Editing a nanobody against 8 protein

The target was 8 protein, or possibly one domain of it: MTFGEMAGYTKRFHEIMQLDDQQLRSERLGNLMSDMEVRYQIPIFNKADFNQKNPHVFYLYRAVSQARSL

The starting nanobody, numbered sequentially along its chain: QVQLQESGGGLVQTGGSLRLSCKASGRTSSILSMAWSRQAPGKQREFVASIFPRLGFTYYSGSVKGRFTVSRDNAKETVYLQMNDLKPEDSAVYYCAADRDDDGYYSGEFYIYWGRGTQVTVSS

Predicted starting complex, target first:
């Protein structure tokens, strides 16, 4: 993840979190996660190796995922 | 195992302020983030704010942005929620949550721990 990519995804995340509609917000967070999954080829299994090599993807993806469940 | 203890709730008038605290204890070294959610009677629990301290990220729901501030004191394993310009619709039980990655090794196996909650009541 480049600095510019991180900034772009982080900005998108912040904008989504400003939505008042909880259902729409959850859908937009899901779309963001799917876009990151495709962009960075985030694995379904054996994630530890990927996460150690891609810490900024790991943190941001978890932040987005968590915002849907809390 | 992580234990969370909220404090600082109470009764306040509209326009007032409160500061909530959440102290984490136990296996805190692998806490990725801490968050606040709230639940009013008969309503769904809703996200309020979170902090990812390693990257310095904070996030707010639209209903509280500009009025509430989340912060962390890493030395004390404590997260704060400063609530300003309180409104009756802010009345709820406020819960602290901690998101722990398994031993901090980037496993991707997360455990969410919840506190007992603290009541905030805003009178008109």
């Amino acid at each position: 993840m480049t600095f510019g990519e991180m900034a772009g995804y982080t900005k998108r995340f912040h904008e989504i979190m400003q939505l008042d509609d909880q259902q729409l917000r959850s859908e937009r967070l899901g779309n963001l996660m799917s876009d990151m999954e495709v962009r960075y080829q985030i694995p379904i299994f054996n994630k530890a190796d990927f996460n150690q090599k891609n810490p900024h993807v790991f943190y941001l993806y978890r932040a987005v995922s968590q915002a849907r469940s809390l | 195992q992580v234990q969370l203890q909220e404090s600082g709730g109470g009764l306040v008038q509209t326009g007032g302020s409160l500061r909530l605290s959440c102290k984490a204890s136990g296996r805190t070294s692998s806490i990725l983030s801490m968050a606040w959610s709230r639940q009013a009677p008969g309503k769904q629990r809703e996200f309020v704010a979170s902090i990812f301290p390693r990257l310095g990220f904070t996030y707010y729901s639209g209903s509280v942005k500009g009025r509430f501030t989340v912060s962390r004191d890493n030395a004390k394993e404590t997260v704060y929620l400063q609530m300003n310009d309180l409104k009756p619709e802010d009345s709820a039980v406020y819960y602290c949550a901690a998101d722990r990655d398994d031993d901090g090794y980037y496993s991707g196996e997360f455990y969410i721990y919840w506190g007992r909650g603290t009541q905030v009541t805003v009178s008109s």

All structures and changes in binding described here were predicted by a computational model, and none was measured.

Trial 1 made the binder edits Asp101→Val/Ser107→Ile in CDR3, and predicted affinity decreased. Asp101 had only grazed target Phe58, and Ser107 target Lys47, Ala48 and Asn51. The variant could not be placed reliably, and such faint contacts did little to explain the loss. The starting sequence remained the working design.

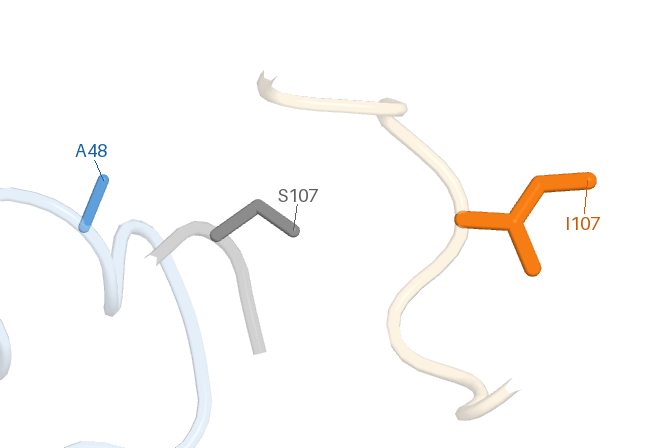
Ser107→Ile near target Ala48, laid onto the earlier pose, with the old side chain gray, the new one orange and target residues blue. In every panel, a dashed line is a polar contact in that particular model; the text goes by what most predictions agree on, which may be fewer bonds.

Trial 2, Phe52→Leu/Tyr59→Asp in the binder's CDR2, was expected to reduce affinity greatly. Phe52 had rested against target Ala63 and Gln66, and binder Tyr59 against target Phe13 and His14. No dependable pose emerged. Removing both rings probably stripped cover from these helices, though the two effects could not be separated.

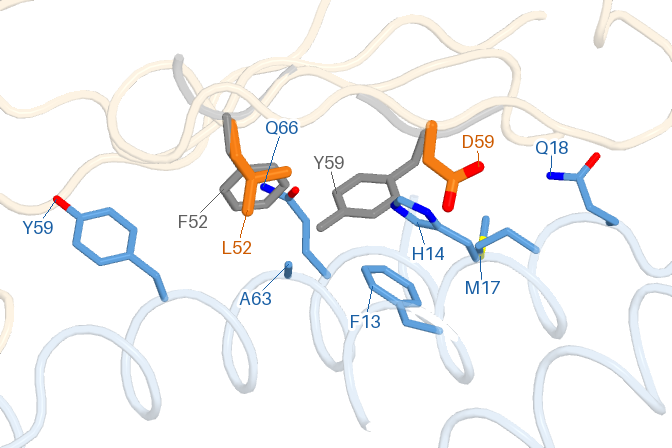
Phe52→Leu/Tyr59→Asp on the earlier pose, with target Phe13, His14, Ala63 and Gln66.

Trial 3 brought Phe52→Tyr/Arg54→Lys to the same loop, and predicted affinity increased. Tyr52 kept the contact with target Ala63 and traded Gln66 for Phe13, while Lys54 lay against target Tyr59 as the arginine had. The slightly longer aromatic side chain may have fitted better between the helices, but neither edit was tested alone here. Both entered the working design.

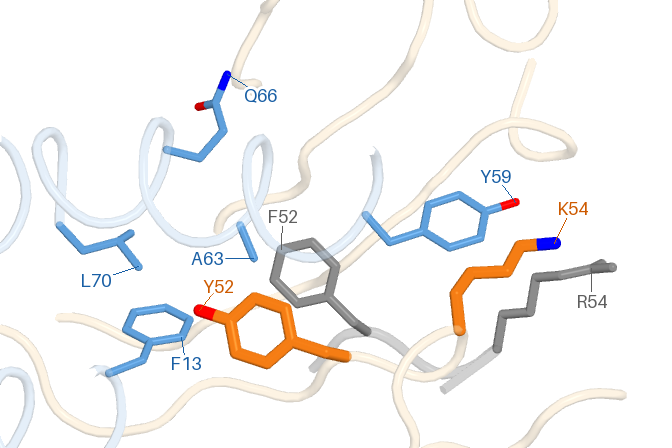
Phe52→Tyr/Arg54→Lys with target Phe13, Tyr59, Ala63 and Gln66.

In trial 4, Lys54→Asn/Tyr106→Asn was predicted to be neutral. Asn54 still leaned on target Tyr59. In CDR3, Tyr106 had contacted target Asn51, Gln52 and Phe58 and hydrogen-bonded to Asn51 and Tyr59, whereas Asn106 met Phe45 instead. So much change at so little cost suggested that this stretch of the loop was adaptable. The working design stayed as it was.

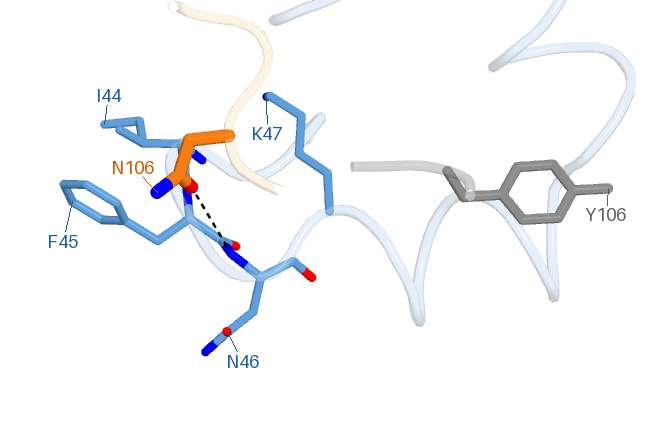
Tyr106→Asn near target Phe45 and Lys47, with the old binder laid onto the new pose.

Trial 5 tested Tyr52→Arg alone, and predicted affinity fell sharply. The tyrosine had nestled against target Phe13 and Ala63, while the arginine variant found no convincing pose. A flexible, charged side chain was presumably a poor substitute for a ring on this nonpolar patch.

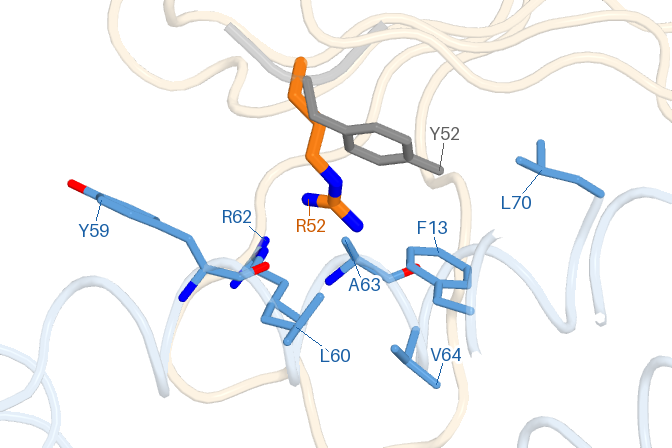
Tyr52→Arg on the earlier pose, near target Phe13, Arg62 and Ala63.

The binder edit in trial 6, Tyr59→Lys, was predicted to be strongly deleterious. That tyrosine had covered target Phe13, His14 and Met17 and hydrogen-bonded to the backbone of Thr10. With lysine, the placement of the binder became uncertain. Like the aspartate of trial 2, it put a charge where a ring had been, so this surface seemed to favor an uncharged aromatic partner.

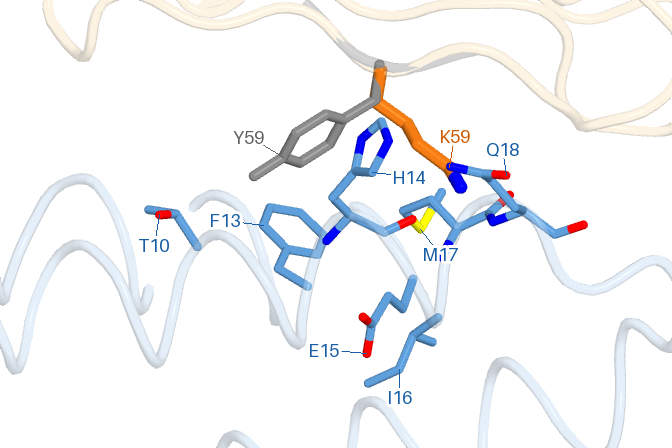
Binder Tyr59→Lys on the earlier pose, facing target Thr10, Phe13, His14 and Met17.

With Phe110→Gln/Ile112→Thr in trial 7, predicted affinity dropped steeply. In CDR3, Phe110 had lain against target Arg62, and Ile112 had brushed Gln66 and Ser69. The variant gave no trustworthy complex. An aromatic face suits an arginine side chain, so losing it was a plausible cause, although the threonine could also have contributed.

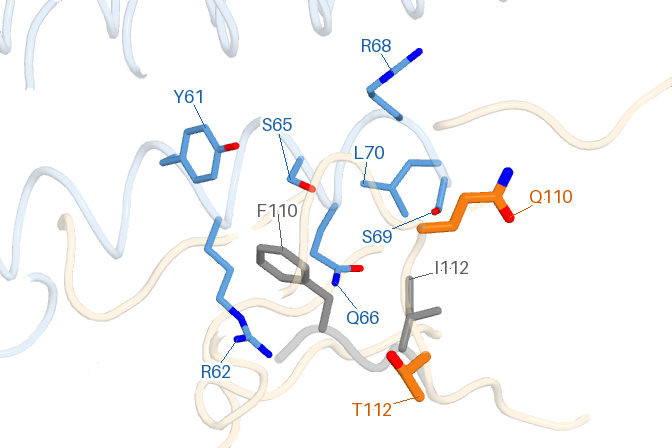
Phe110→Gln/Ile112→Thr on the earlier pose, near target Arg62, Gln66 and Ser69.

Trial 8 changed binder Tyr59→Phe, which was expected to enhance affinity. The hydrogen bond to the backbone of target Thr10 disappeared, but the ring now packed against Thr10 as well as Phe13, His14 and Met17. Nearby, binder Leu55 reached target Met6. Apparently the ring was what this site needed, and it settled better without the hydroxyl. Phe59 joined the working design.

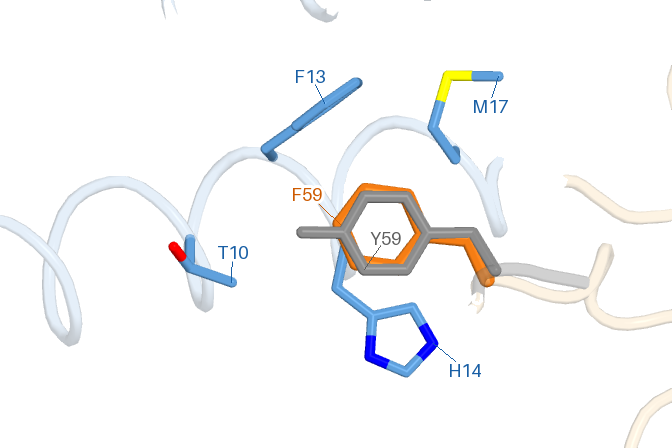
Binder Tyr59→Phe against target Thr10, Phe13, His14 and Met17.

Trial 9 combined Tyr52→Phe/Glu109→Arg, and the result was a large decrease in predicted affinity. Phe52 retained target Ala63 but lost Phe13. In CDR3, Glu109 had made a backbone hydrogen bond to target Arg62, whereas Arg109 held no lasting contact. Binder Tyr106 also lost its hydrogen bond to Asn51 and its contact with Gln52, though Ile112 gained Ser69. A positive charge near Arg62 may have unsettled the loop, but the reversal at 52 could have shared the blame.

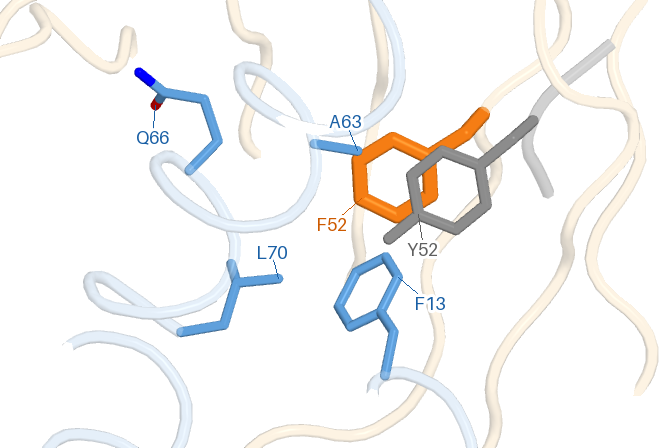
Tyr52→Phe with target Phe13, Ala63, Gln66 and Leu70.

Trial 10, Asp99→Glu/Tyr105→Arg in CDR3, was predicted to be deleterious. Glu99 preserved the salt bridge to target Arg62 and the contact with Gln66, and position 105 stayed at the fringe of Ala48. The shifts came in CDR2, where Tyr52 left target Phe13 and Leu55 left Met6 and Leu60. New hydrogen bonds from Tyr52 to Gln66 and Lys54 to target Tyr59, and contact between Phe57 and Met6, seemingly did not compensate. The longer acid may have nudged the binder, though it was not tested alone.

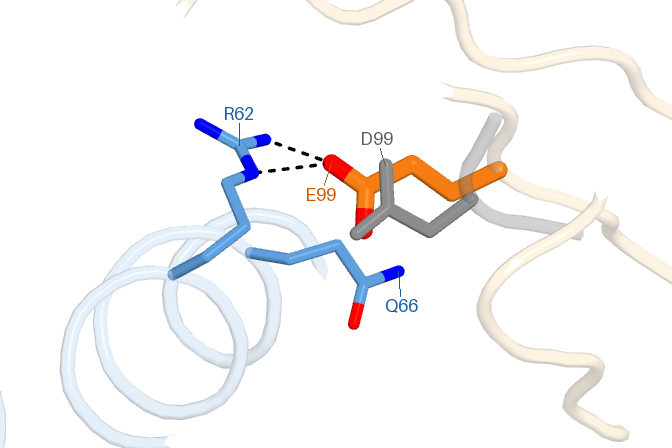
Asp99→Glu with target Arg62 and Gln66.

Lys54→Arg, in trial 11, left predicted affinity essentially unchanged. Arginine kept the packing against target Tyr59 and added a hydrogen bond to it, to no evident benefit. This suggested that the gain in trial 3 had come mainly from Tyr52. The working design kept lysine.

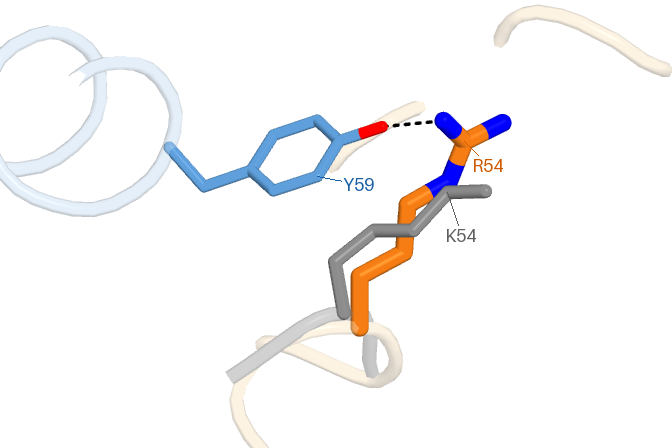
Lys54→Arg beside target Tyr59.

Trial 12 returned to Tyr52→Arg, now alongside binder Phe59, and the edit was expected to reduce affinity severely. The ring that had met target Phe13 and Ala63 was gone, and again no reliable pose was found. The mismatch between a charge and this patch evidently persisted in the new background.

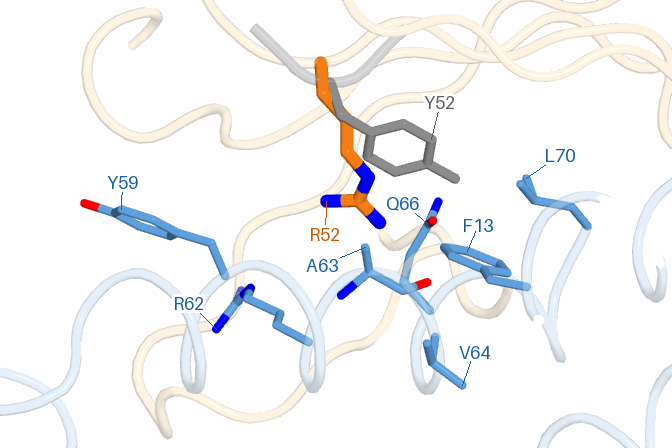
Tyr52→Arg on the earlier pose, near target Phe13, Ala63 and Gln66.

In trial 13, Asp99→Thr produced a large decrease in predicted affinity. The aspartate had formed a salt bridge with target Arg62 and touched Gln66. Threonine is similar in size but uncharged, and the variant could not be docked with confidence. The ion pair therefore looked like an anchor for CDR3.

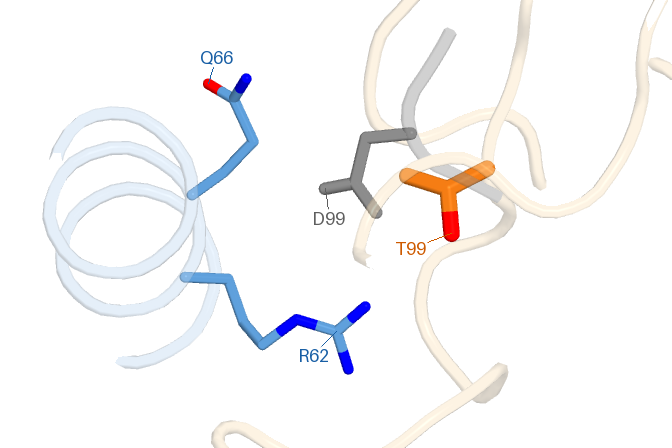
Asp99→Thr on the earlier pose, with target Arg62 and Gln66.

Trial 14 paired Leu55→Tyr/Tyr106→Ser, and was predicted to be beneficial. In CDR2, Tyr55 kept target Met6 and Tyr59, gave up Leu60, and both packed against and hydrogen-bonded to His56. Ser106 only skimmed Asn51 and Arg62, giving up the tyrosine's hold on Asn51, Gln52 and Phe58. Binder Tyr52 exchanged Phe13 for packing on target Tyr59 and a hydrogen bond to Gln66. Leu32 gained a backbone hydrogen bond to target Tyr59, while Glu109 lost its bond to Arg62. A ring with a polar tip plausibly suited the histidine, but neither edit was isolated. Both were carried into the working design.

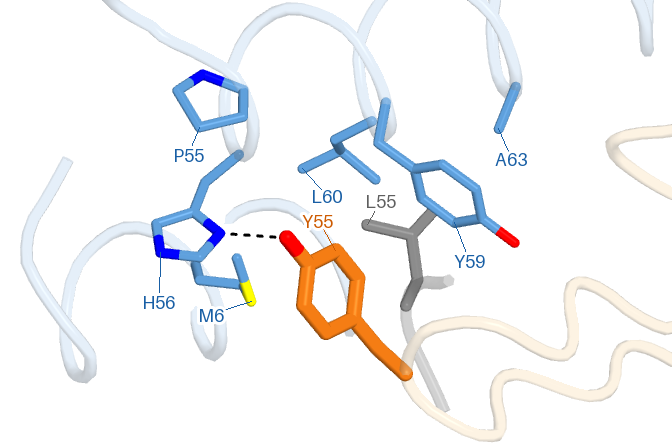
Leu55→Tyr among target Met6, His56, Tyr59 and Leu60.

For Phe57→Leu/Phe110→Tyr in trial 15, predicted affinity held about level. Phe57, in CDR2, had contacted target Met6 and Thr10, while leucine merely grazed Thr10. Tyr110 stayed on Arg62 and Ser65 but lost Gln66. Keeping a nonpolar group at 57 and a ring at 110 appeared sufficient, and the pair was not adopted.

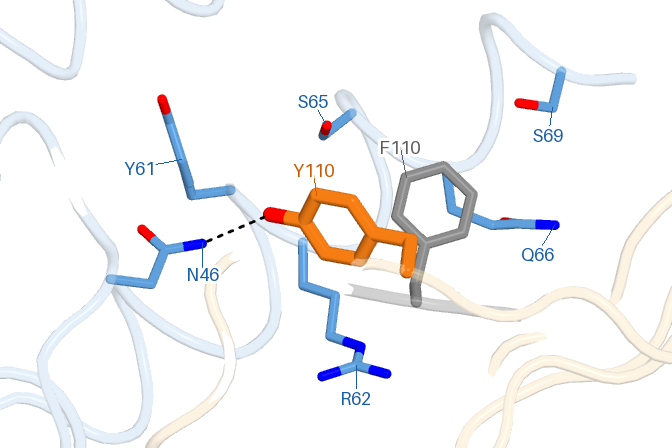
Phe110→Tyr near target Arg62, Ser65 and Gln66.

Trial 16 introduced Phe57→Asp/Thr58→Val in CDR2, a pair predicted to be highly deleterious. Asp57 lost target Met6 and scarcely reached Thr10 and His14. Val58 lacked the backbone hydrogen bond that Thr58 had made to His14, and Lys54 lost its backbone bond to target Tyr59. Since valine has the same backbone groups as threonine, the loop had probably shifted, whether through the new charge, the missing hydroxyl or both.

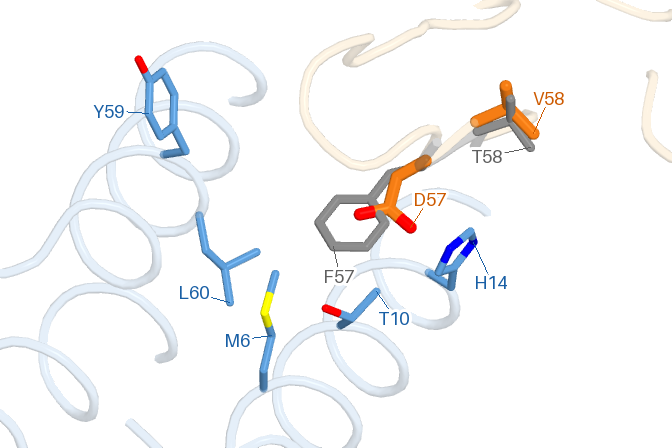
Phe57→Asp/Thr58→Val with target Met6, Thr10, His14 and Tyr59.

Trial 17 took Phe110→Tyr by itself, and it was predicted to be neutral. The tyrosine lay on target Arg62, Ser65 and Gln66 just as phenylalanine had. The ring seemed to do the work, with the hydroxyl adding little, and Phe110 stayed.

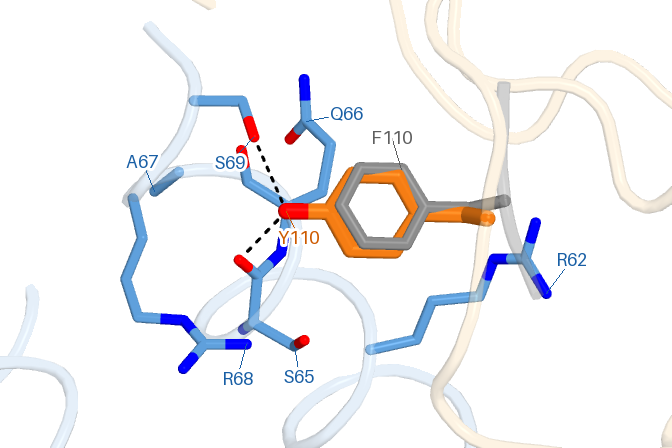
Phe110→Tyr against target Arg62, Ser65 and Gln66.

Asp99→Arg, in trial 18, was expected to reduce affinity drastically. It replaced the acidic partner of target Arg62 with a like charge, and no credible pose remained. Repulsion was likely, although threonine had already suggested that simply losing the acid was costly.

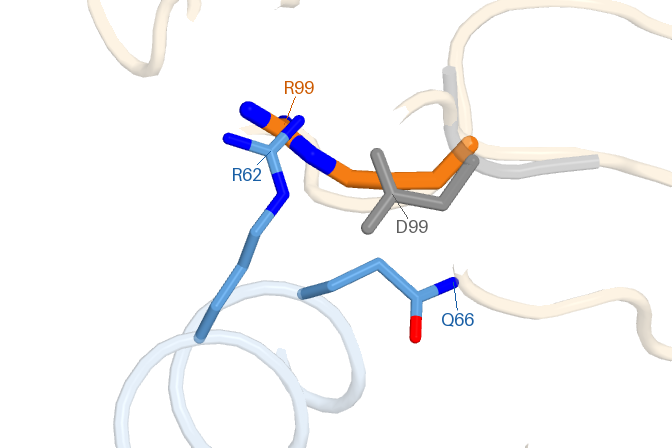
Asp99→Arg on the earlier pose, with target Arg62 and Gln66.

Trial 19 tested Phe57→Leu alone, with no appreciable change in predicted affinity. Leucine kept the contact with target Thr10 and let go of Met6, so a smaller nonpolar side chain apparently served as well. The working design was unchanged.

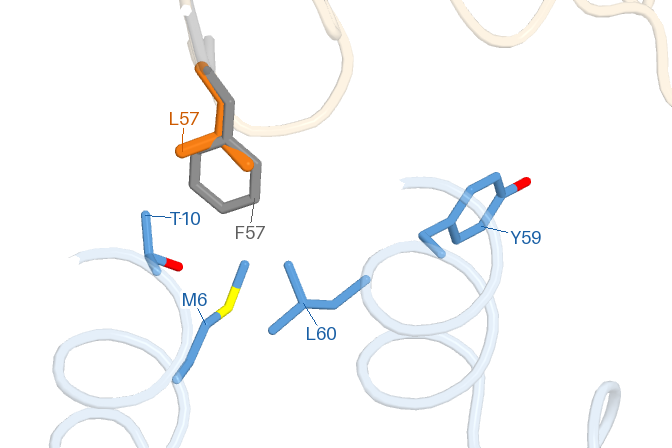
Phe57→Leu near target Met6 and Thr10.

The best design overall was thus the one from trial 14, carrying Phe52→Tyr/Arg54→Lys/Leu55→Tyr/Tyr59→Phe/Tyr106→Ser. Its predicted affinity was far higher than at the start, and its interface was modelled with confidence.

Its sequence was: QVQLQESGGGLVQTGGSLRLSCKASGRTSSILSMAWSRQAPGKQREFVASIYPKYGFTFYSGSVKGRFTVSRDNAKETVYLQMNDLKPEDSAVYYCAADRDDDGYSSGEFYIYWGRGTQVTVSS

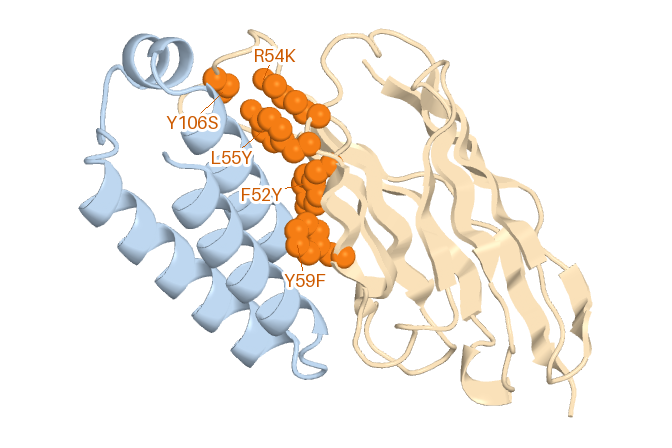
The whole final complex, with the target pale blue, the binder pale orange and side chains that differ from the start as orange spheres.

What did this target want from a binder? The predictions favored aromatic side chains in CDR2. Phenylalanine suited binder position 59, over target Phe13, His14 and Met17, and tyrosine suited 52, beside target Tyr59, Ala63 and Gln66. Tyrosine at 55, reaching Met6 and His56, was favored in combination with serine at 106. In CDR3, they favored surrounding target Arg62 with an acid at 99, preferably aspartate, and a ring at 110, either phenylalanine or tyrosine. Binder Asp101 also formed a salt bridge with Arg62 in the final model, while framework Phe47 and Trp114, never varied, covered target Leu70.

The predictions left more freedom at binder positions 54 and 106, and accepted either phenylalanine or leucine at 57. They argued against arginine at 52, lysine at 59 and loss of the acid at 99. Less certainly, because these came in pairs, they disfavored aspartate at 57 or 59, valine at 58, arginine at 109, polar replacements at 110 and 112, and greasy ones at 101 and 107. Overall, they favored well-seated rings and a preserved salt bridge, while an extra hydrogen bond was no guarantee of a gain.